The target is a bacterial cyclase, and the chain shown may be only one domain of it: MYRIIVTAEVEDAKKWEKGFRTHGDLFRDQTITALHFTVTKQNEACLYIECDDADTYFKLMDSDATAKAMKFDGVKRETVKIYQLDKVFDL
The starting design is an antibody Fv, with VH called HC, VL called LC, and each chain numbered sequentially from its first residue: VH: QVQLVQSGAEVKKPGASVKVSCKVSGYTLTDYDIHWVRQAPGKGLEWMGGFYTKIDDIIYAQKFQGRVTMTEDTSTDTAYMELSSLRSEDTAVYYCATLGSDDELPGAFDPWGRGTLVTVSS VL: QSALTQPPSASGSPGQSVTISCTGTSSDVRFMGYLSWYQQHPGKAPKLMIYEVSKRPSGVPDRFSGSKSGNTASLTVSGLQAEDEADYYCSSSRRPLGTSVFGTGTKVTVL

Predicted starting complex, target first:
Amino acid sequence: MYRIIVTAEVEDAKKWEKGFRTHGDLFRDQTITALHFTVTKQNEACLYIECDDADTYFKLMDSDATAKAMKFDGVKRETVKIYQLDKVFDL
Amino acid sequence: QVQLVQSGAEVKKPGASVKVSCKVSGYTLTDYDIHWVRQAPGKGLEWMGGFYTKIDDIIYAQKFQGRVTMTEDTSTDTAYMELSSLRSEDTAVYYCATLGSDDELPGAFDPWGRGTLVTVSS
Amino acid sequence: QSALTQPPSASGSPGQSVTISCTGTSSDVRFMGYLSWYQQHPGKAPKLMIYEVSKRPSGVPDRFSGSKSGNTASLTVSGLQAEDEADYYCSSSRRPLGTSVFGTGTKVTVL
Repeated sequence: MYRIIVTAEVEDAKKWEKGFRTHGDLFRDQTITALHFTVTKQNEACLYIECDDADTYFKLMDSDATAKAMKFDGVKRETVKIYQLDKVFDL
Repeated sequence: QVQLVQSGAEVKKPGASVKVSCKVSGYTLTDYDIHWVRQAPGKGLEWMGGFYTKIDDIIYAQKFQGRVTMTEDTSTDTAYMELSSLRSEDTAVYYCATLGSDDELPGAFDPWGRGTLVTVSS
Repeated sequence: QSALTQPPSASGSPGQSVTISCTGTSSDVRFMGYLSWYQQHPGKAPKLMIYEVSKRPSGVPDRFSGSKSGNTASLTVSGLQAEDEADYYCSSSRRPLGTSVFGTGTKVTVL
């Protein structure tokens, strides 16, 4: 299981969330098993993602299907940043 | 296999514009994502931008925003790259190349044109 | 435009192996899904040698191999031959999300 943070700027927070919530099948194809997110008044989206297969996830992030979804949702694609969380601080 | 046929070498003065052509030979232009890559003498490869046909979009490298225009003429199956406000540092070989889709050579440039030398000198 | 960092040169004798590294920035995970390698002889267009990190297109000999570990991709040329003397570039392409970027280039010399 892999843990990933995605950040991006969007054109409009409300438009983005409305479209974003329609992509469940794409997210399952990306091997996403949990997805928590926020979007700010400054049109910034931040996602926490758990996935089973990071290689499939990153491959599909560059696919035509993901690009179409991002364009539909109004994501500013050049601003997308992806972080794979690989360190643990045990409490 | 698709072939990319580029226009001939050009000599330009500073401040002029150049428009380089890339004809898709024997195939339909809109089946391909044509991208442009340049190489200054003795330097590395530099991506300039290209078409993403399946999402009906053009992306330019930030360095060239405002100076480059990429167009396609589907009636002649020819792609064009126009670079304006030329400087001596724009002297380079300009290549067109096809960026692979999800189905074929994803994310790879193949084939390439032979290149077009653009020389900018006073 | 961001570049992938490559050593400026590498060399080997005929029959030996040469390995070229390609290292990205702190956001490298974003670039490694579609990584390719190109060979360029003087005065010629680049030729695709490896795509998707480790796959060879038709007509590329199996002595060319690619791999990835962490934020670093590698091209290995085994059984080095005189015609392998060329410039080599890695490239990361975000199709169709964003930009493509080329590595800084490596000149391979066959001694």
Every structure here is a computed model, and every effect on binding is a computed estimate of how good the interface looks, not a laboratory measurement.

The first mutant carries two substitutions, HC K54G in CDR-H2 and LC R95W in CDR-L3. Together they are predicted to impair binding. In the reference, both old side chains are positively charged and both form salt bridges with target D64, a helix residue. Neither glycine nor tryptophan can do that, so the loss of charge pairing may explain the drop. The new residues have no reliably modelled position, and the pair can't be separated. The starting design remains the reference.

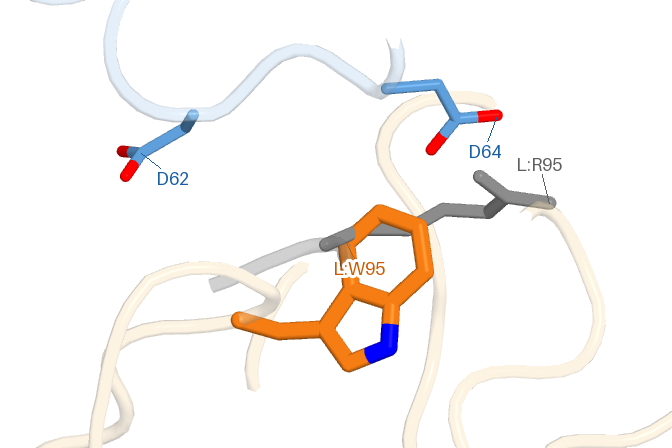
LC R95W, with the old side chain in gray, the new one in orange and target residues D62 and D64 in blue. Throughout, dashed lines are the polar contacts of just the one model drawn; only those that persist from model to model count as bonds in the text.

The second mutant combines HC D56F in CDR-H2, LC E52Y in CDR-L2 and LC R95F in CDR-L3. Predicted affinity decreases. Before the change, HC D56 makes a backbone hydrogen bond to target K71, LC E52 has only marginal contact with target K59, and LC R95 holds its salt bridge with D64. Phenylalanine is uncharged, so that salt bridge cannot survive, which is a plausible part of the loss. The model doesn't place the new side chains with confidence, and nothing here says how the three share the blame. The reference is unchanged.

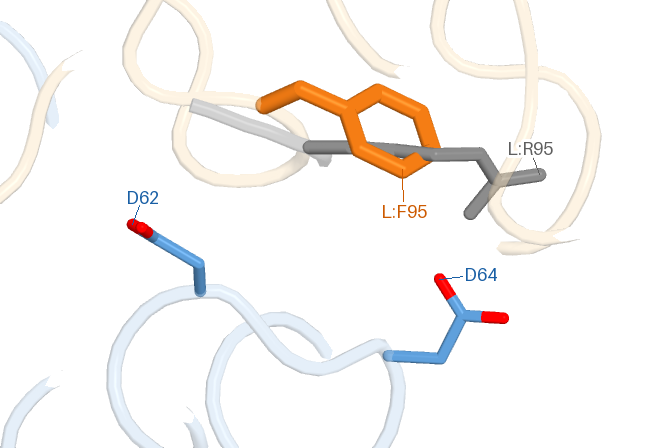
LC R95F, drawn with target residues D62 and D64.

Next come HC I59W in CDR-H2, HC D102R in CDR-H3 and LC L97Y in CDR-L3. This triple mutant is predicted to be harmful. HC I59 has little to lose, since it only grazes target R77. LC L97 packs against target M70. HC D102 does more: it packs on target S63 and its side chain hydrogen-bonds to the backbone of D64, although it also sits near D64's own negative charge. Swapping an acid for a base at 102 may disrupt that arrangement, but the new contacts can't be read reliably and the three substitutions stay entangled. All three are dropped.

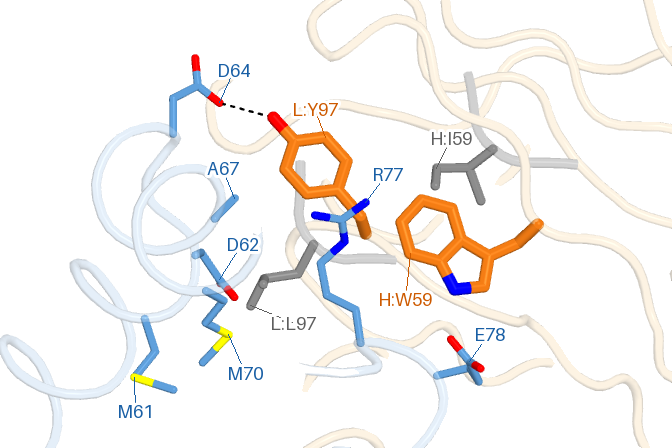
LC L97Y and HC I59W, drawn with target residues M61, D62, D64, A67, M70, R77 and E78.

The following mutant pairs HC D57S in CDR-H2 with LC L97H in CDR-L3, and it is predicted to weaken binding. In the reference, HC D57 forms a salt bridge with target R77, while LC L97 rests its greasy side chain on M70. Serine has no charge to offer R77, so losing that ionic pair is one likely cost. Histidine is also more polar than leucine, but neither change is tested alone and the mutant's contacts are unresolved. We keep the reference as it is.

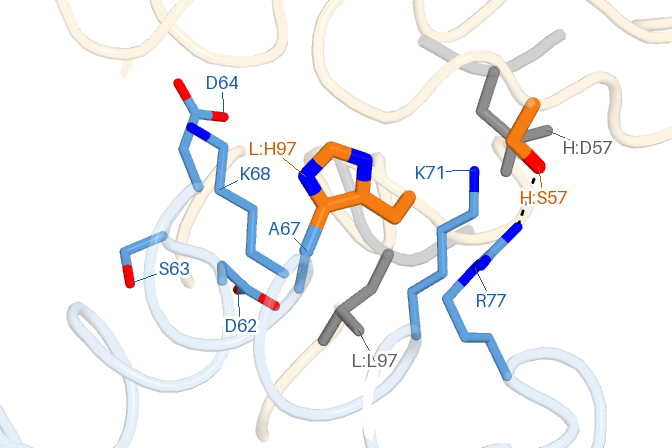
LC L97H and HC D57S, drawn with target residues D62, S63, D64, A67, K68, K71 and R77.

Now HC I55E in CDR-H2 goes in together with LC R30F in CDR-L1. The double mutant is predicted to impair binding. HC I55 packs on target A67 and K68 and makes a backbone hydrogen bond to K71; LC R30 has no lasting contact with the target. Glutamate could in principle be attracted to those lysines, yet the prediction goes the other way. Perhaps putting a charge against A67, a small nonpolar residue, costs more than the lysines give back. The model doesn't settle where the glutamate goes. Neither substitution is carried forward.

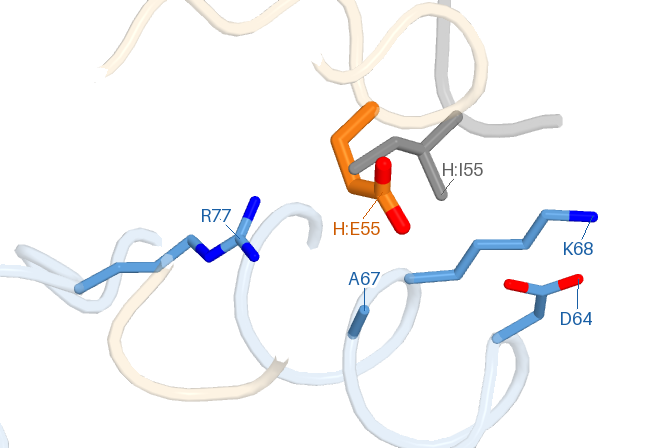
HC I55E, drawn with target residues D64, A67, K68 and R77.

Here is LC R30F by itself. It is predicted to be harmless, with affinity about level with the reference. That fits an arginine that makes no steady contact to begin with: there is little to lose. It also helps us read the previous mutant, because it shifts suspicion to HC I55E, unless the two substitutions influence each other. The phenylalanine has no dependable modelled contacts, and the reference keeps R30.

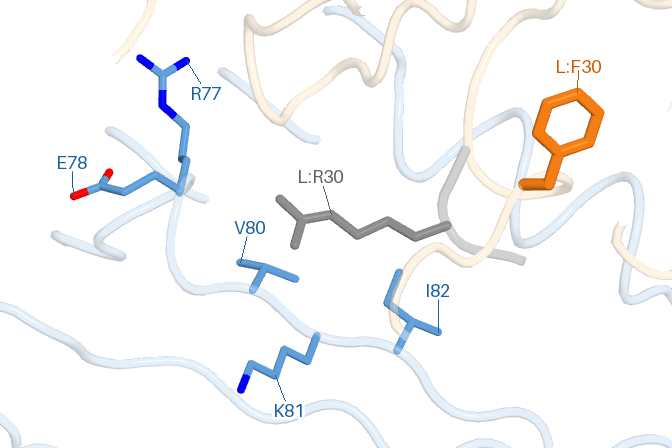
LC R30F, laid onto the earlier design's pose, with target residues R77, E78, V80, K81 and I82.

Another triple mutant: HC I55W in CDR-H2, LC R30E in CDR-L1 and LC P96N in CDR-L3. Predicted affinity decreases. HC I55 has the contacts we have just seen, and LC R30 again has none. LC P96 packs on target D62, S63, D64 and A67, and its backbone hydrogen-bonds to R77. Tryptophan is much bulkier than isoleucine and may not fit against the helix at A67, but that is only one candidate among three. With no trustworthy placement for the new residues, the reference stands.

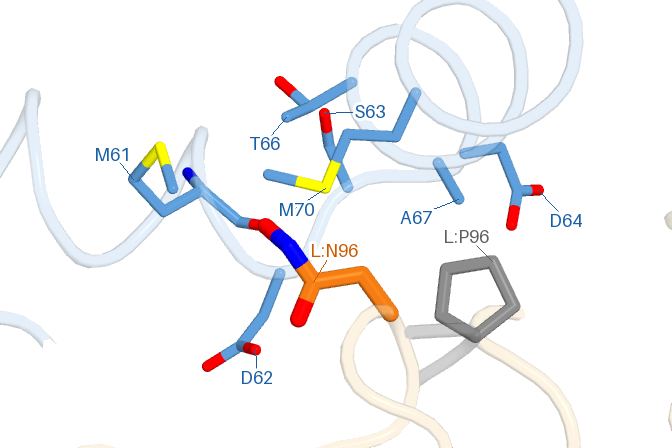
LC P96N, drawn with target residues M61, D62, S63, D64, T66, A67 and M70.

LC P96S is tried alone, and it is predicted to be harmless: binding comes out about the same. Since proline touches four target residues here, that may surprise you. One possibility is that small serine leaves the backbone free to keep its hydrogen bond to R77, but the model of the mutant is too uncertain to confirm it. Proline stays at 96 in the reference.

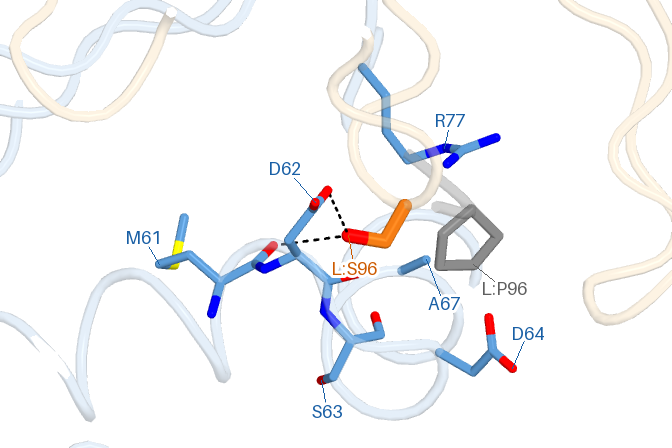
LC P96S, drawn with target residues M61, D62, S63, D64, A67 and R77.

Back to CDR-H2, with the single substitution HC I55T. It is predicted to strengthen binding by a large margin. T55 still packs on target A67, adds packing on K71 and keeps the backbone hydrogen bond to K71. Threonine is smaller than isoleucine and polar without being charged, which may suit a spot where A67 sits beside lysines. Elsewhere, HC D102 gains a side-chain hydrogen bond to the backbone of A65, and LC Y34 now packs on S63. There are losses too, including the salt bridge from HC K54 to D64. HC T55 is carried forward into a new reference.

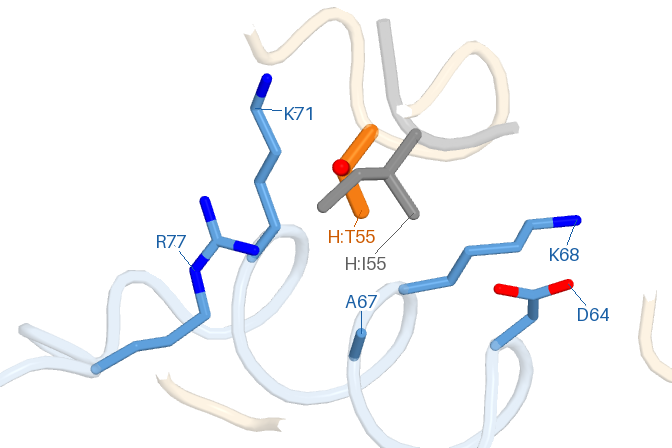
HC I55T, drawn with target residues D64, A67, K68, K71 and R77.

Against that reference, the next mutant has LC G33L and LC Y34N, neighbours in CDR-L1. It is predicted to be harmful. L33 finds new packing on target F58, where glycine only brushed D62. Y34, however, had packed on K59, D62 and S63, and N34 is left with a hydrogen bond to D62. Asparagine has no aromatic ring, so the lost contact surface may outweigh the gain. The whole binding pose also shifts, and the two substitutions aren't separated. Both are set aside.

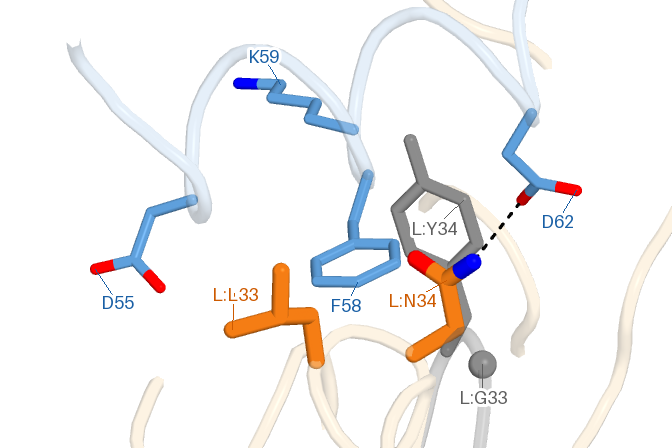
LC Y34N and LC G33L, with the old binder laid onto the new pose and target residues D55, F58, K59 and D62.

The next mutant is HC D102I, in CDR-H3, and it is predicted to weaken binding severely. In the reference, D102 packs on target S63 and D64, its side chain hydrogen-bonds to the backbone of D64 and A65, and its own backbone bonds to D64. Isoleucine's side chain cannot hydrogen-bond at all, which is the likeliest reason for the fall. Notice that D102 also sits near the like charge of D64, so removing the acid relieves some repulsion, and the prediction is still poor. The isoleucine itself isn't confidently placed. D102 stays.

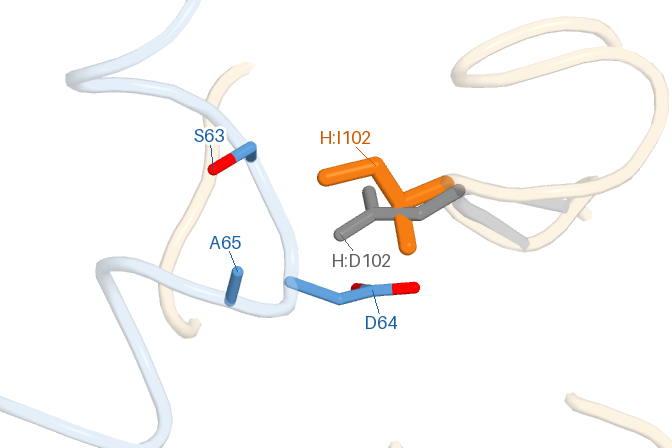
HC D102I, laid onto the earlier design's pose, with target residues S63, D64 and A65.

Two light-chain substitutions come next, LC F31L in CDR-L1 and LC P96I in CDR-L3. Predicted affinity increases greatly. L31 gives up the packing that F31 had on target F58, though neighbouring LC M32 picks up contact there. At 96, proline is by now making only slight contact, whereas I96 packs on D62, M70 and V80 and makes backbone hydrogen bonds to D62 and R77. Isoleucine's larger nonpolar side chain plausibly suits M70 and V80. The contacts favor I96 as the source of the gain, but the pair was never split. Both substitutions join the reference.

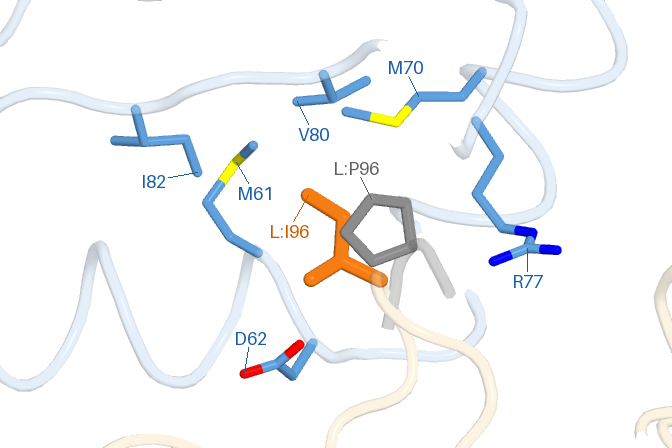
LC P96I, drawn with target residues M61, D62, M70, R77, V80 and I82.

LC Y34R returns us to CDR-L1, and it is predicted to be strongly harmful. R34 still packs on target D62 and hydrogen-bonds to its backbone, but the packing on K59 and S63 is gone. Arginine also brings a positive charge to a site beside K59, which may well be unfavorable. New contacts do appear elsewhere, among them a salt bridge from HC K54 to D64, yet they don't rescue the prediction. Y34 is retained.

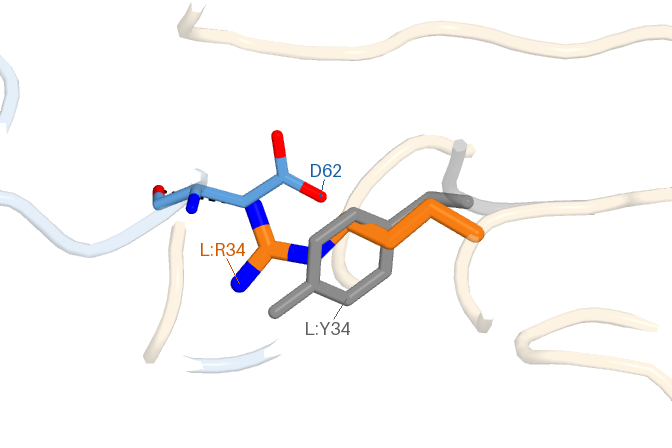
LC Y34R, with the old binder laid onto the new pose and target residue D62.

This mutant has three substitutions: HC K54A and HC D56W in CDR-H2, and LC R95W in CDR-L3. It is predicted to improve binding. A54 keeps the packing on target D64 and K68, while W56 has no steady contact. W95 gives up R95's salt bridge with D64, keeps the backbone hydrogen bond to D62, and now packs on M70 and R77 as well as D62 and A67. A broad aromatic side chain may repay the lost charge through that packing. R95W did appear in a losing pair earlier, but with a different partner and a different surrounding interface. Credit remains shared, and all three enter the reference.

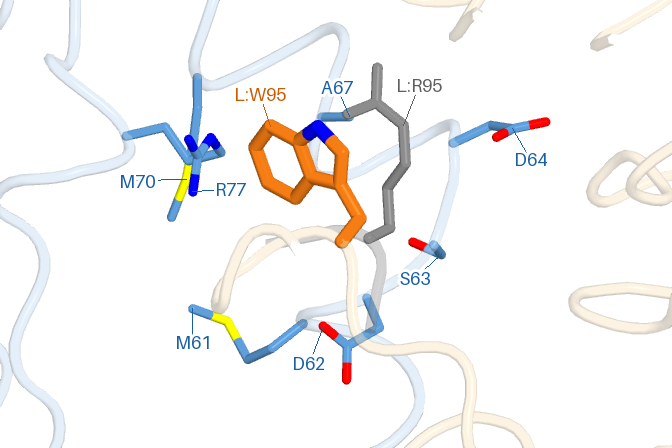
LC R95W, drawn with target residues M61, D62, S63, D64, A67, M70 and R77.

LC Y34F removes just one hydroxyl group from the tyrosine in CDR-L1. It is predicted to impair binding badly. F34 still packs on target K59, D62 and S63, exactly as Y34 does. The hydroxyl therefore seems to matter, but the listed contacts don't show how. LC W95 also loses its packing on D62, which may be part of the story. Y34 stays in the reference.

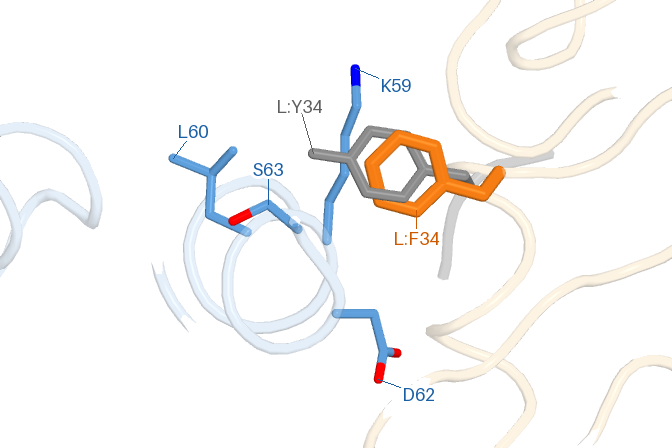
LC Y34F, drawn with target residues K59, L60, D62 and S63.

The overall best is therefore the reference with HC K54A, I55T and D56W, and LC F31L, R95W and P96I. Its interface is modelled confidently, and its predicted affinity is far higher than the starting design's: VH: QVQLVQSGAEVKKPGASVKVSCKVSGYTLTDYDIHWVRQAPGKGLEWMGGFYTATWDIIYAQKFQGRVTMTEDTSTDTAYMELSSLRSEDTAVYYCATLGSDDELPGAFDPWGRGTLVTVSS VL: QSALTQPPSASGSPGQSVTISCTGTSSDVRLMGYLSWYQQHPGKAPKLMIYEVSKRPSGVPDRFSGSKSGNTASLTVSGLQAEDEADYYCSSSRWILGTSVFGTGTKVTVL

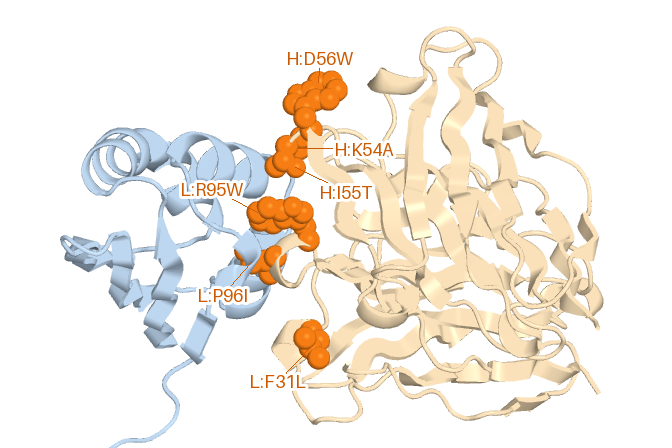
The whole final complex, with the target in pale blue, the binder in pale orange and the side chains that differ from the start as orange spheres.

So what do the predictions favor against this target? Start with two anchors. At HC 102, keep aspartate, whose side chain hydrogen-bonds to the backbone of D64 and A65; isoleucine alone is predicted to be very costly, and arginine also appears in a losing combination. At LC 34, keep tyrosine. Phenylalanine and arginine each fail badly alone, and asparagine sits in a losing pair, so neither the ring nor polarity by itself seems to be enough.

At HC 55, beside A67 and K71, favor a small, uncharged, polar side chain such as threonine. Avoid glutamate, and be wary of tryptophan, which was tested only in company.

In CDR-L3, the predictions favor nonpolar surface facing M70 and V80. Isoleucine at LC 96 and tryptophan at LC 95 both provide it, though each arrived alongside other changes, and tryptophan at 95 seems to depend on its surroundings. Leucine at LC 97 is best left alone, since both replacements came in losing groups.

Finally, match charge around the edges. In the final model, LC E52 pairs with K59, LC K68 with D55 and LC R94 with D62. Those pairs look worth keeping, although no substitution tests any of them alone.